Client: What surface does this minibinder cover on small ribosomal subunit protein uS15 from Ureaplasma urealyticum serovar 10?

The target is: MAVSKQQKHDLTVKFGGSASNTGKTEVQVAILSAEIDSLTTHMIENKKDKASKRGLYKKVAQRKKLLSYLQRVDIERYRALIKELNLRG

The starting binder is: GKKLSDEEEDELFLRALRALQSLERLGDDPAFDAVMAGLEAADASGDPAAAARLLRIVERAERRLARRQ

Predicted complex (target, then binder):
Amino acid sequence: MAVSKQQKHDLTVKFGGSASNTGKTEVQVAILSAEIDSLTTHMIENKKDKASKRGLYKKVAQRKKLLSYLQRVDIERYRALIKELNLRG
Amino acid sequence: GKKLSDEEEDELFLRALRALQSLERLGDDPAFDAVMAGLEAADASGDPAAAARLLRIVERAERRLARRQ
């Protein structure tokens, strides 16, 4: 697991407002973003691990689904999240 | 069709991944879905035809992204 328990805790506090708010959309997106970055680095460094490609693009799909949901239901939270995660450069 | 080398397939995968993330940032859902479907099909089969289709989809997405700049 490339994203540590401590990292997930910190992201949950930062994006959820408390360590217990693990179900909040922003928290899930933040954790997925960290996992995507970690898996991308892993894949580039370990090209023999073709199985990691599947895990990586599935996480990208899940993040997209959550972002689309948030954009649809609360555009202001979506914009804040995009800015905070630097997803729109 | 010609079979891509492992290195060519890896590079195509990275191009697809970059396109997906750019399309995600723009909120271009139809283009994102097209790239994702092509990627899933190529991953599932290993078929040269599926890889060639993915390449065309990725090239189209890259042109679309360039126009939106």

Consultant: It covers a mostly helical patch, where target Met43, Leu56, Tyr57 and Val60 are flanked by lysines and arginines. The binder's first two helices offer hydrophobic side chains to the middle and acidic ones to the edges. Every structure and effect described here is computed, not measured.

Client: What happens with the binder changes Glu9Arg, Leu20Glu and Glu40Gly?

Consultant: This candidate ranks far lower than the start. Leu20 originally meets target Val60, Glu40 meets target Tyr57, and Glu9 grazes target Lys53. A charge beside valine may be costly, but the candidate cannot be placed reliably, so its contacts are unknown.

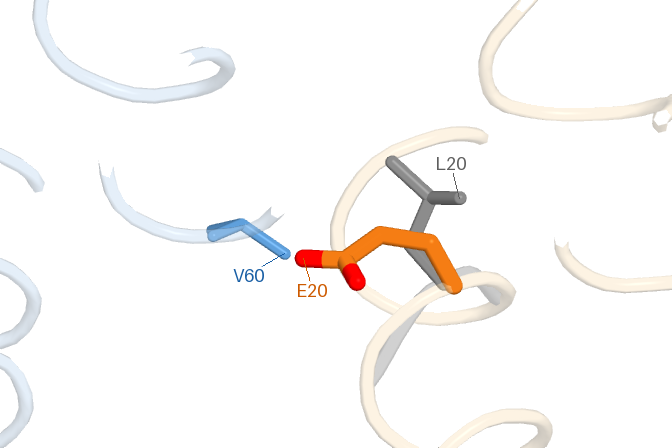
Leu20Glu is overlaid on the earlier pose beside target Val60, with the old side chain gray, the new one orange and the target blue. Only one of the repeated predictions is pictured each time, with dashes for its possible hydrogen bonds; a bond that most other predictions lack is treated as absent in the text.

Client: And Leu14Phe, Gly27Gln and Met36Leu?

Consultant: They are predicted to boost binding, making this the running best. On the first helix, the larger Phe14 reaches target Ile44 as well as Met43. In the loop, Gln27 adds a hydrogen bond to target Gln71. On the second helix, Leu36 keeps target Ala61 and adds Tyr57. Any of these could contribute.

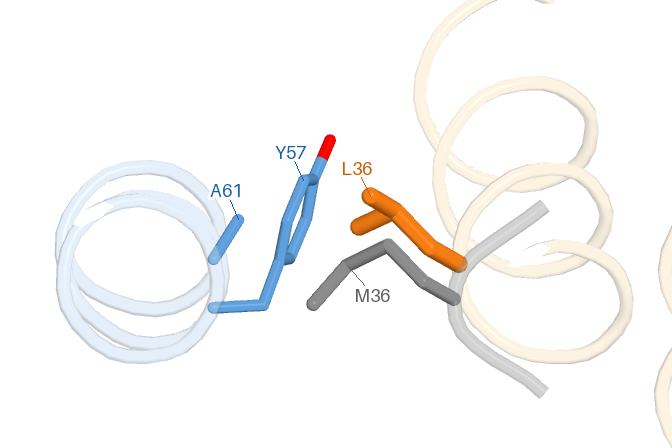
Met36Leu is shown with target Tyr57 and Ala61.

Client: Building on that, what about Phe13Val and Ser22Val in the first helix?

Consultant: Predicted affinity is far lower. Phe13 spans target Met43, Lys53 and Leu56, whereas valine reaches only the lysine. Position 22 has no lasting contact either way, so lost hydrophobic coverage is the likelier cause.

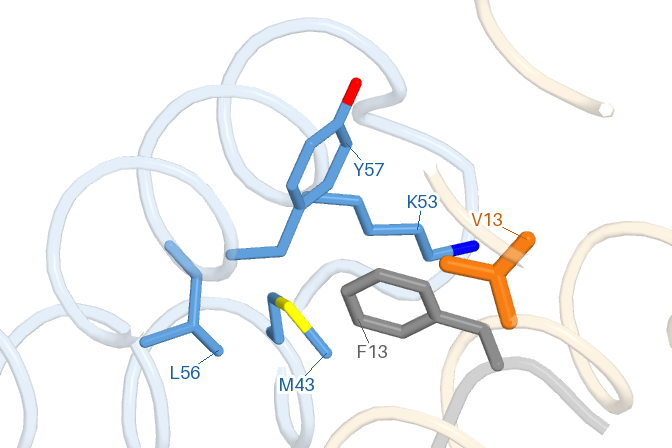
Phe13Val is shown with target Met43, Lys53, Leu56 and Tyr57.

Client: How do Phe13Asp, Leu17Phe and Arg18Asn fare?

Consultant: They give a much poorer predicted binder. Asp13 forms a salt bridge with target Lys53 but abandons Met43 and Leu56. Phe17 extends from target Leu56 to Lys53 and Tyr57, apparently without compensating. Neither residue at 18 holds the target.

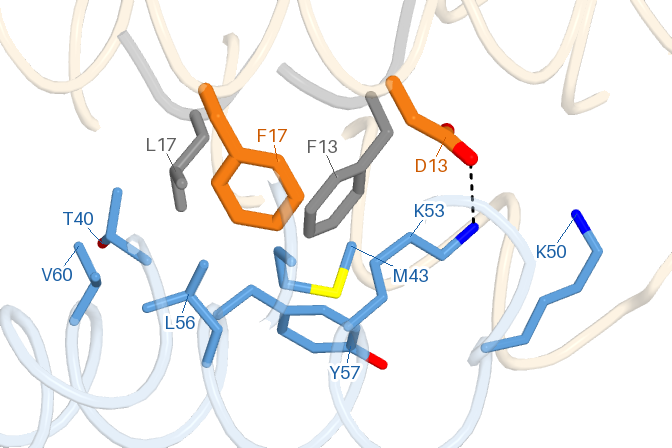
Leu17Phe and Phe13Asp appear near target Met43, Lys53, Leu56 and Tyr57.

Client: What about Gln21Leu, Gln27Arg and Leu36His?

Consultant: This candidate ranks lower. Leu21 keeps target Val60 but loses the hydrogen bond to Arg63. Arg27 bonds to target Ser68 as well as Gln71, and His36 retains leucine's partners. Polar histidine may suit that spot less well, though the contacts don't settle it.

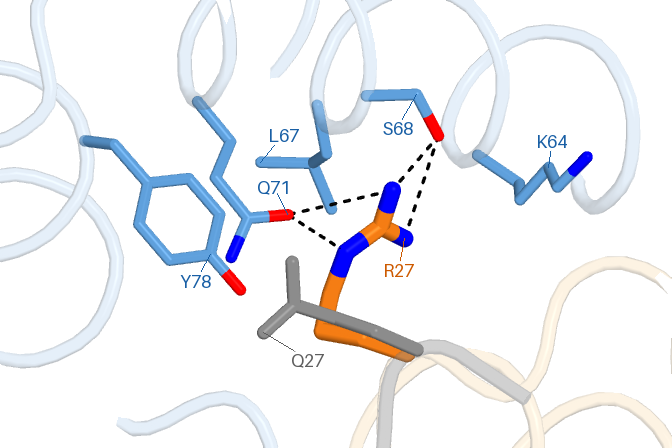
Gln27Arg appears with target Ser68, Gln71 and Tyr78.

Client: And two aromatics, Gln21Phe and Arg25Phe?

Consultant: They are predicted to diminish binding greatly. Phe21 keeps target Val60 and trades the Arg63 bond for packing against target Ile36. Phe25 adds target Gly89 to Leu87 and Arg88. Bulky, nonpolar rings may fit poorly near the target's polar chain end.

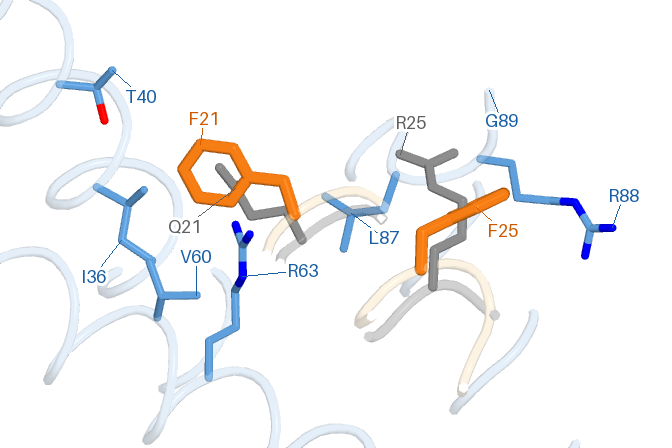
Gln21Phe and Arg25Phe appear with target Ile36, Val60, Arg63 and Arg88.

Client: What do Glu9Gln, Arg18Asn and Phe32Leu do?

Consultant: The candidate is predicted to bind far more weakly. Positions 9 and 18 hardly engage the target. On the second helix, Phe32 lies against target Val60 and Lys64, while leucine misses the valine. Binder Phe13 also loses hydrophobic contacts, suggesting a wider loosening.

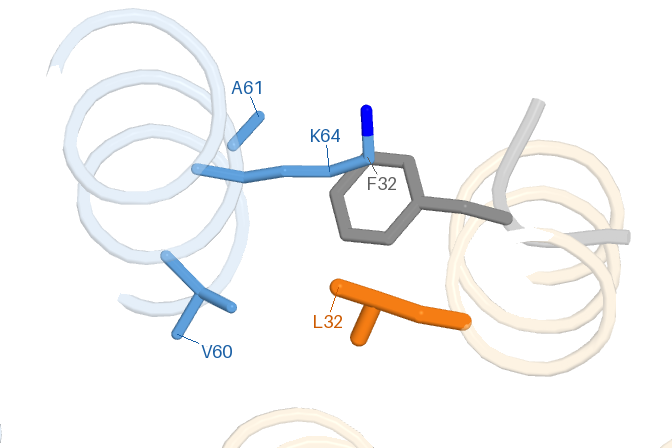
Phe32Leu is drawn beside target Val60, Ala61 and Lys64.

Client: How about Arg18Lys, Leu36Phe and Leu39Phe?

Consultant: That combination ranks far lower. Lys18 stays unengaged, and both rings keep the leucines' contacts around target Tyr57. However, binder Leu20 and Gln21 leave target Val60, so the added bulk may displace the first helix.

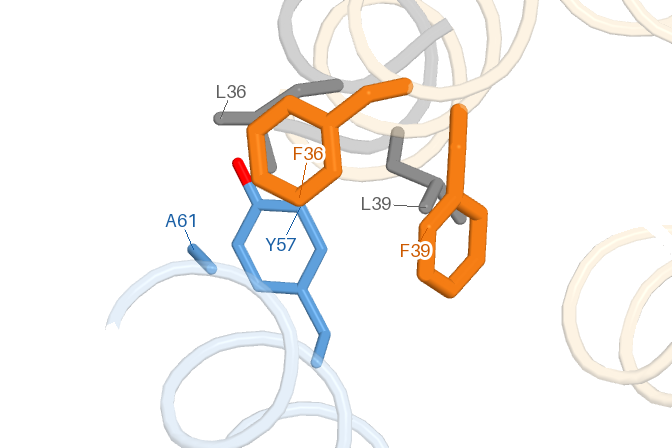
Leu36Phe and Leu39Phe are drawn with target Tyr57 and Ala61.

Client: And Arg18Ile, Leu39Ile and Glu40Met?

Consultant: Predicted affinity is much lower. Ile18 finds no partner, Ile39 still meets target Tyr57, and Met40 only brushes that ring, where glutamate rested against it. Binder Phe13 loses target Leu56, and binder Asp10 loses target Lys50. No single cause stands out.

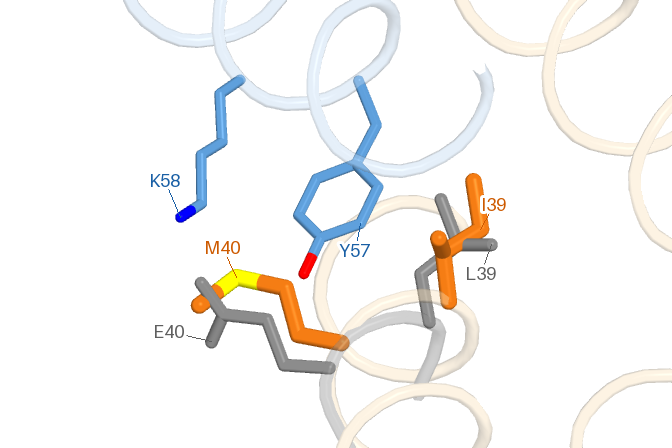
Leu39Ile and Glu40Met appear beside target Tyr57 and Lys58.

Client: What follows from Phe13Pro, Ser22Arg and Arg25Ala?

Consultant: The result is a far poorer predicted binder. Proline gives up Phe13's packing and probably distorts the helix. Ala25 loses most of arginine's contact with target Leu87 and Arg88, while Arg22 gains no stable partner.

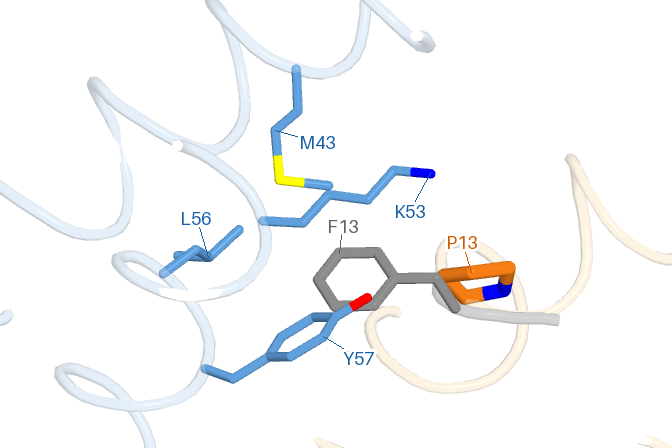
Phe13Pro is shown with target Met43, Lys53, Leu56 and Tyr57.

Client: What about Gln21Asp and Gln27Gly?

Consultant: Together they are predicted to diminish binding sharply. Asp21 loses both target Val60 and Arg63, and Gly27 gives up the bond to target Gln71. A short acid may be ill suited beside valine, but neither change is isolated.

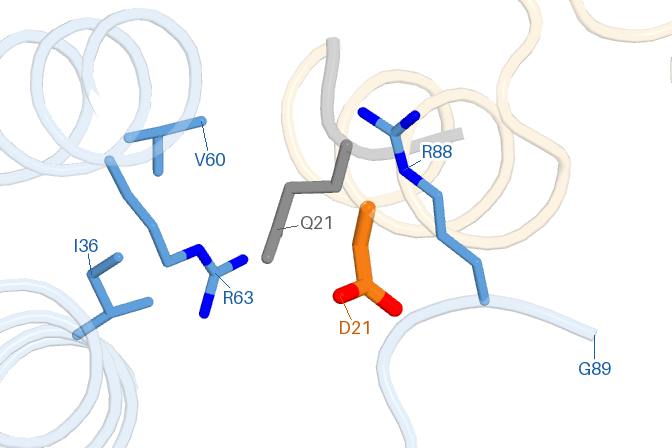
Gln21Asp is shown near target Val60, Arg63 and Arg88.

Client: And Phe32Leu paired with Glu40Asp?

Consultant: This ranks far lower. Asp40 swaps target Tyr57 for a salt bridge to Lys58, and Leu32 again misses target Val60. The repeat suggests that the ring at 32 matters, although other changes accompany its removal both times.

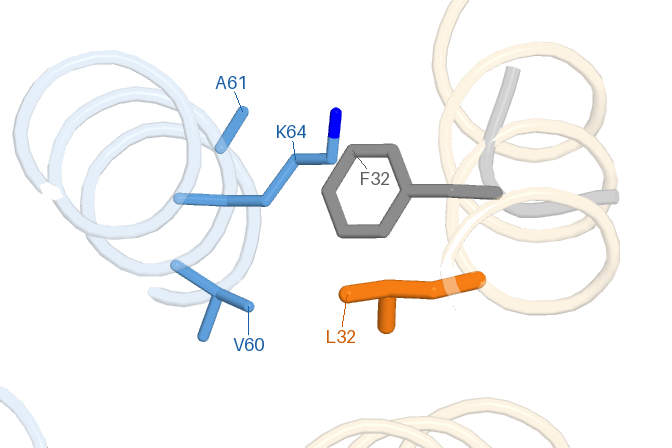
Phe32Leu appears with target Val60, Ala61 and Lys64.

Client: How do Leu36Ile and Asp43Gly compare?

Consultant: Predicted affinity is essentially unchanged, so the running best stays. Ile36 keeps target Tyr57 and Ala61. Gly43 loses a salt bridge to target Arg54 and a hydrogen bond to Tyr57, suggesting that those links are dispensable.

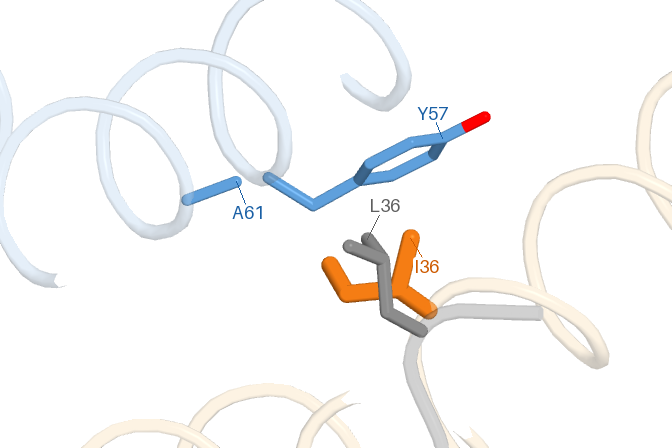
Leu36Ile is drawn beside target Tyr57 and Ala61.

Client: What about Leu39Gly and Glu40Gln?

Consultant: This candidate is predicted to bind more tightly and becomes the running best. Gly39 largely releases target Tyr57, while Gln40 stays against it. Binder Leu20 now reaches that tyrosine, and binder Leu17 reaches target Thr40, although binder Asp43 loses its polar links. Less bulk may let the first helix settle closer.

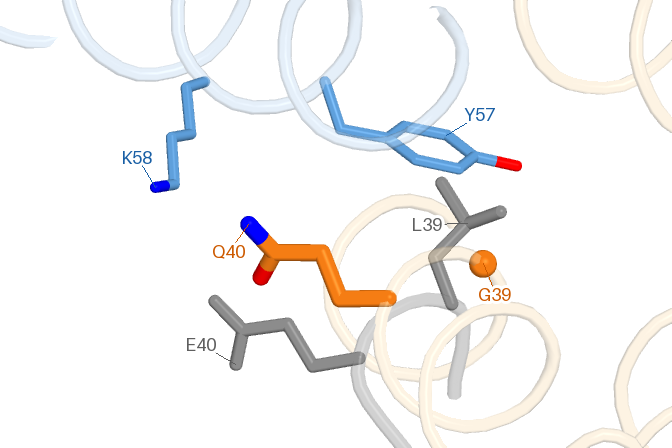
Glu40Gln and Leu39Gly are shown with target Tyr57 and Lys58.

Client: From there, what do Asp29Gly and Asp43Leu do?

Consultant: They make a poorer predicted binder. Leu43 rests against target Lys53, Arg54 and Tyr57, which aspartate only skims. Gly29 loses the salt bridge to target Lys64. That loss may matter, but binder Asp33 picks up the lysine, leaving the explanation uncertain.

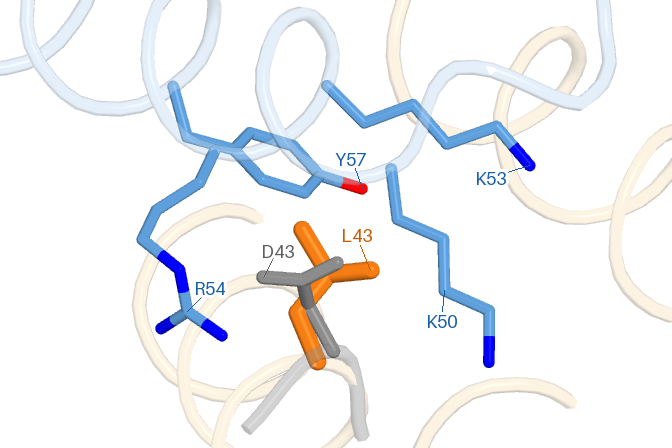
Asp43Leu appears with target Lys50, Lys53, Arg54 and Tyr57.

Client: And Leu17Ile, Phe32Ile and Gln40Thr?

Consultant: Predicted affinity is far lower. Ile17 trades target Thr40 for Tyr57, which binder Thr40 scarcely reaches. Ile32 loses target Val60, as does binder Leu20. These side chains, all branched near the backbone, may fit the hydrophobic patch less well.

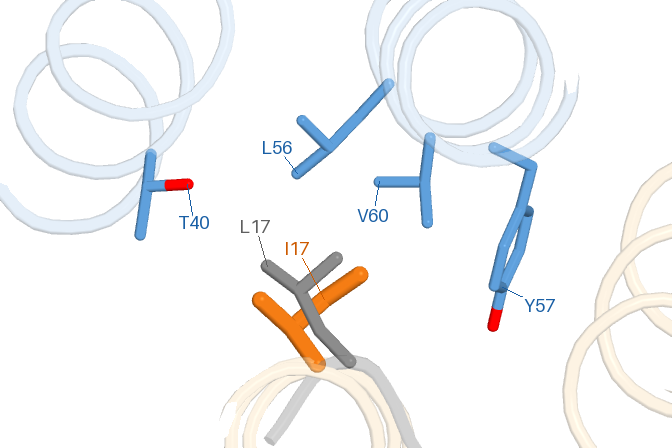
Leu17Ile is drawn with target Thr40, Leu56, Tyr57 and Val60.

Client: What about Asp10Thr, Gln21Leu and Glu24Asp?

Consultant: This candidate ranks higher and becomes the running best. Thr10 exchanges a salt bridge to target Lys50 for contact with Lys47. Leu21 covers target Val60, which Gln21 no longer reaches. Asp24 moves its salt bridge from target Arg63 to Arg88, and binder Arg25 bonds to the backbone of target Asn86. Gln21Leu also appears in a lower-ranked candidate, so its value may depend on its companions.

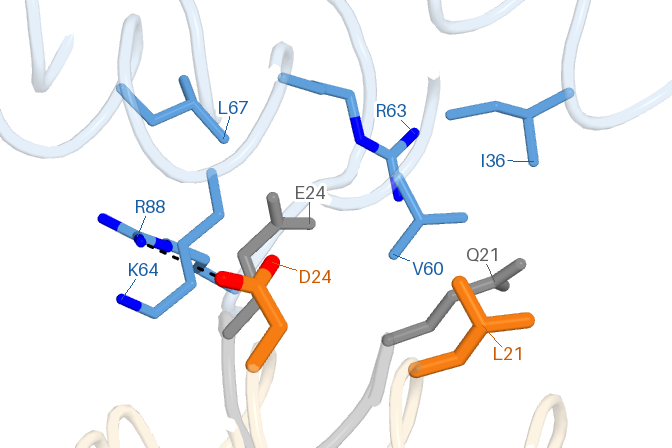
Glu24Asp and Gln21Leu appear with target Val60, Arg63, Lys64 and Arg88.

Client: Which design is best overall?

Consultant: That one, which ranks far higher than the start and has a confidently predicted interface. It carries Asp10Thr, Leu14Phe, Gln21Leu, Glu24Asp, Gly27Gln, Met36Leu, Leu39Gly and Glu40Gln.

Its sequence is: GKKLSDEEETELFFRALRALLSLDRLQDDPAFDAVLAGGQAADASGDPAAAARLLRIVERAERRLARRQ

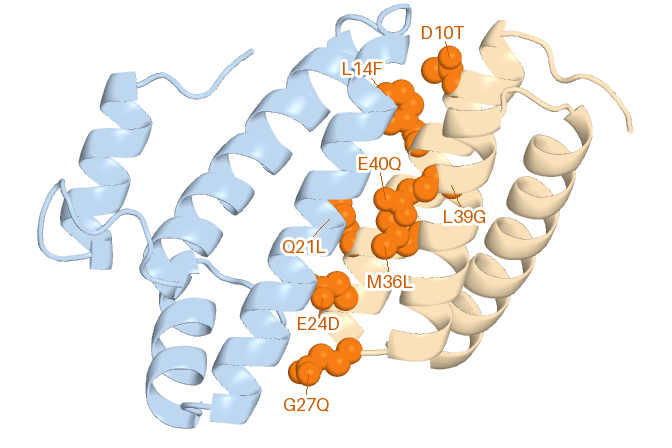
The whole complex shows the target in pale blue, the binder in pale orange and the changed side chains as orange spheres.

Client: What does this target want from a binder?

Consultant: The predictions favor a closely fitted hydrophobic center. Binder Phe13 and Phe14 cover the area around target Met43, and binder Phe32 covers target Val60. Binder leucines at 17, 20, 21 and 36 fill in over target Leu56, Tyr57, Val60 and Ala61, with tiny Gly39 and neutral Gln40 near the tyrosine.

At the rim, they favor polar partners: binder Asp24 for target Arg88, binder Asp29 and Asp33 for target Lys64, and hydrogen bonds from binder Arg25 and Gln27. The starting salt bridges from binder positions 10 and 43 appear optional.

Because the changes come in groups, individual preferences remain inferences. Still, the predictions argue against removing the rings at 13 or 32, putting acids at 20 or 21, or adding paired aromatics at 21 and 25 or at 36 and 39.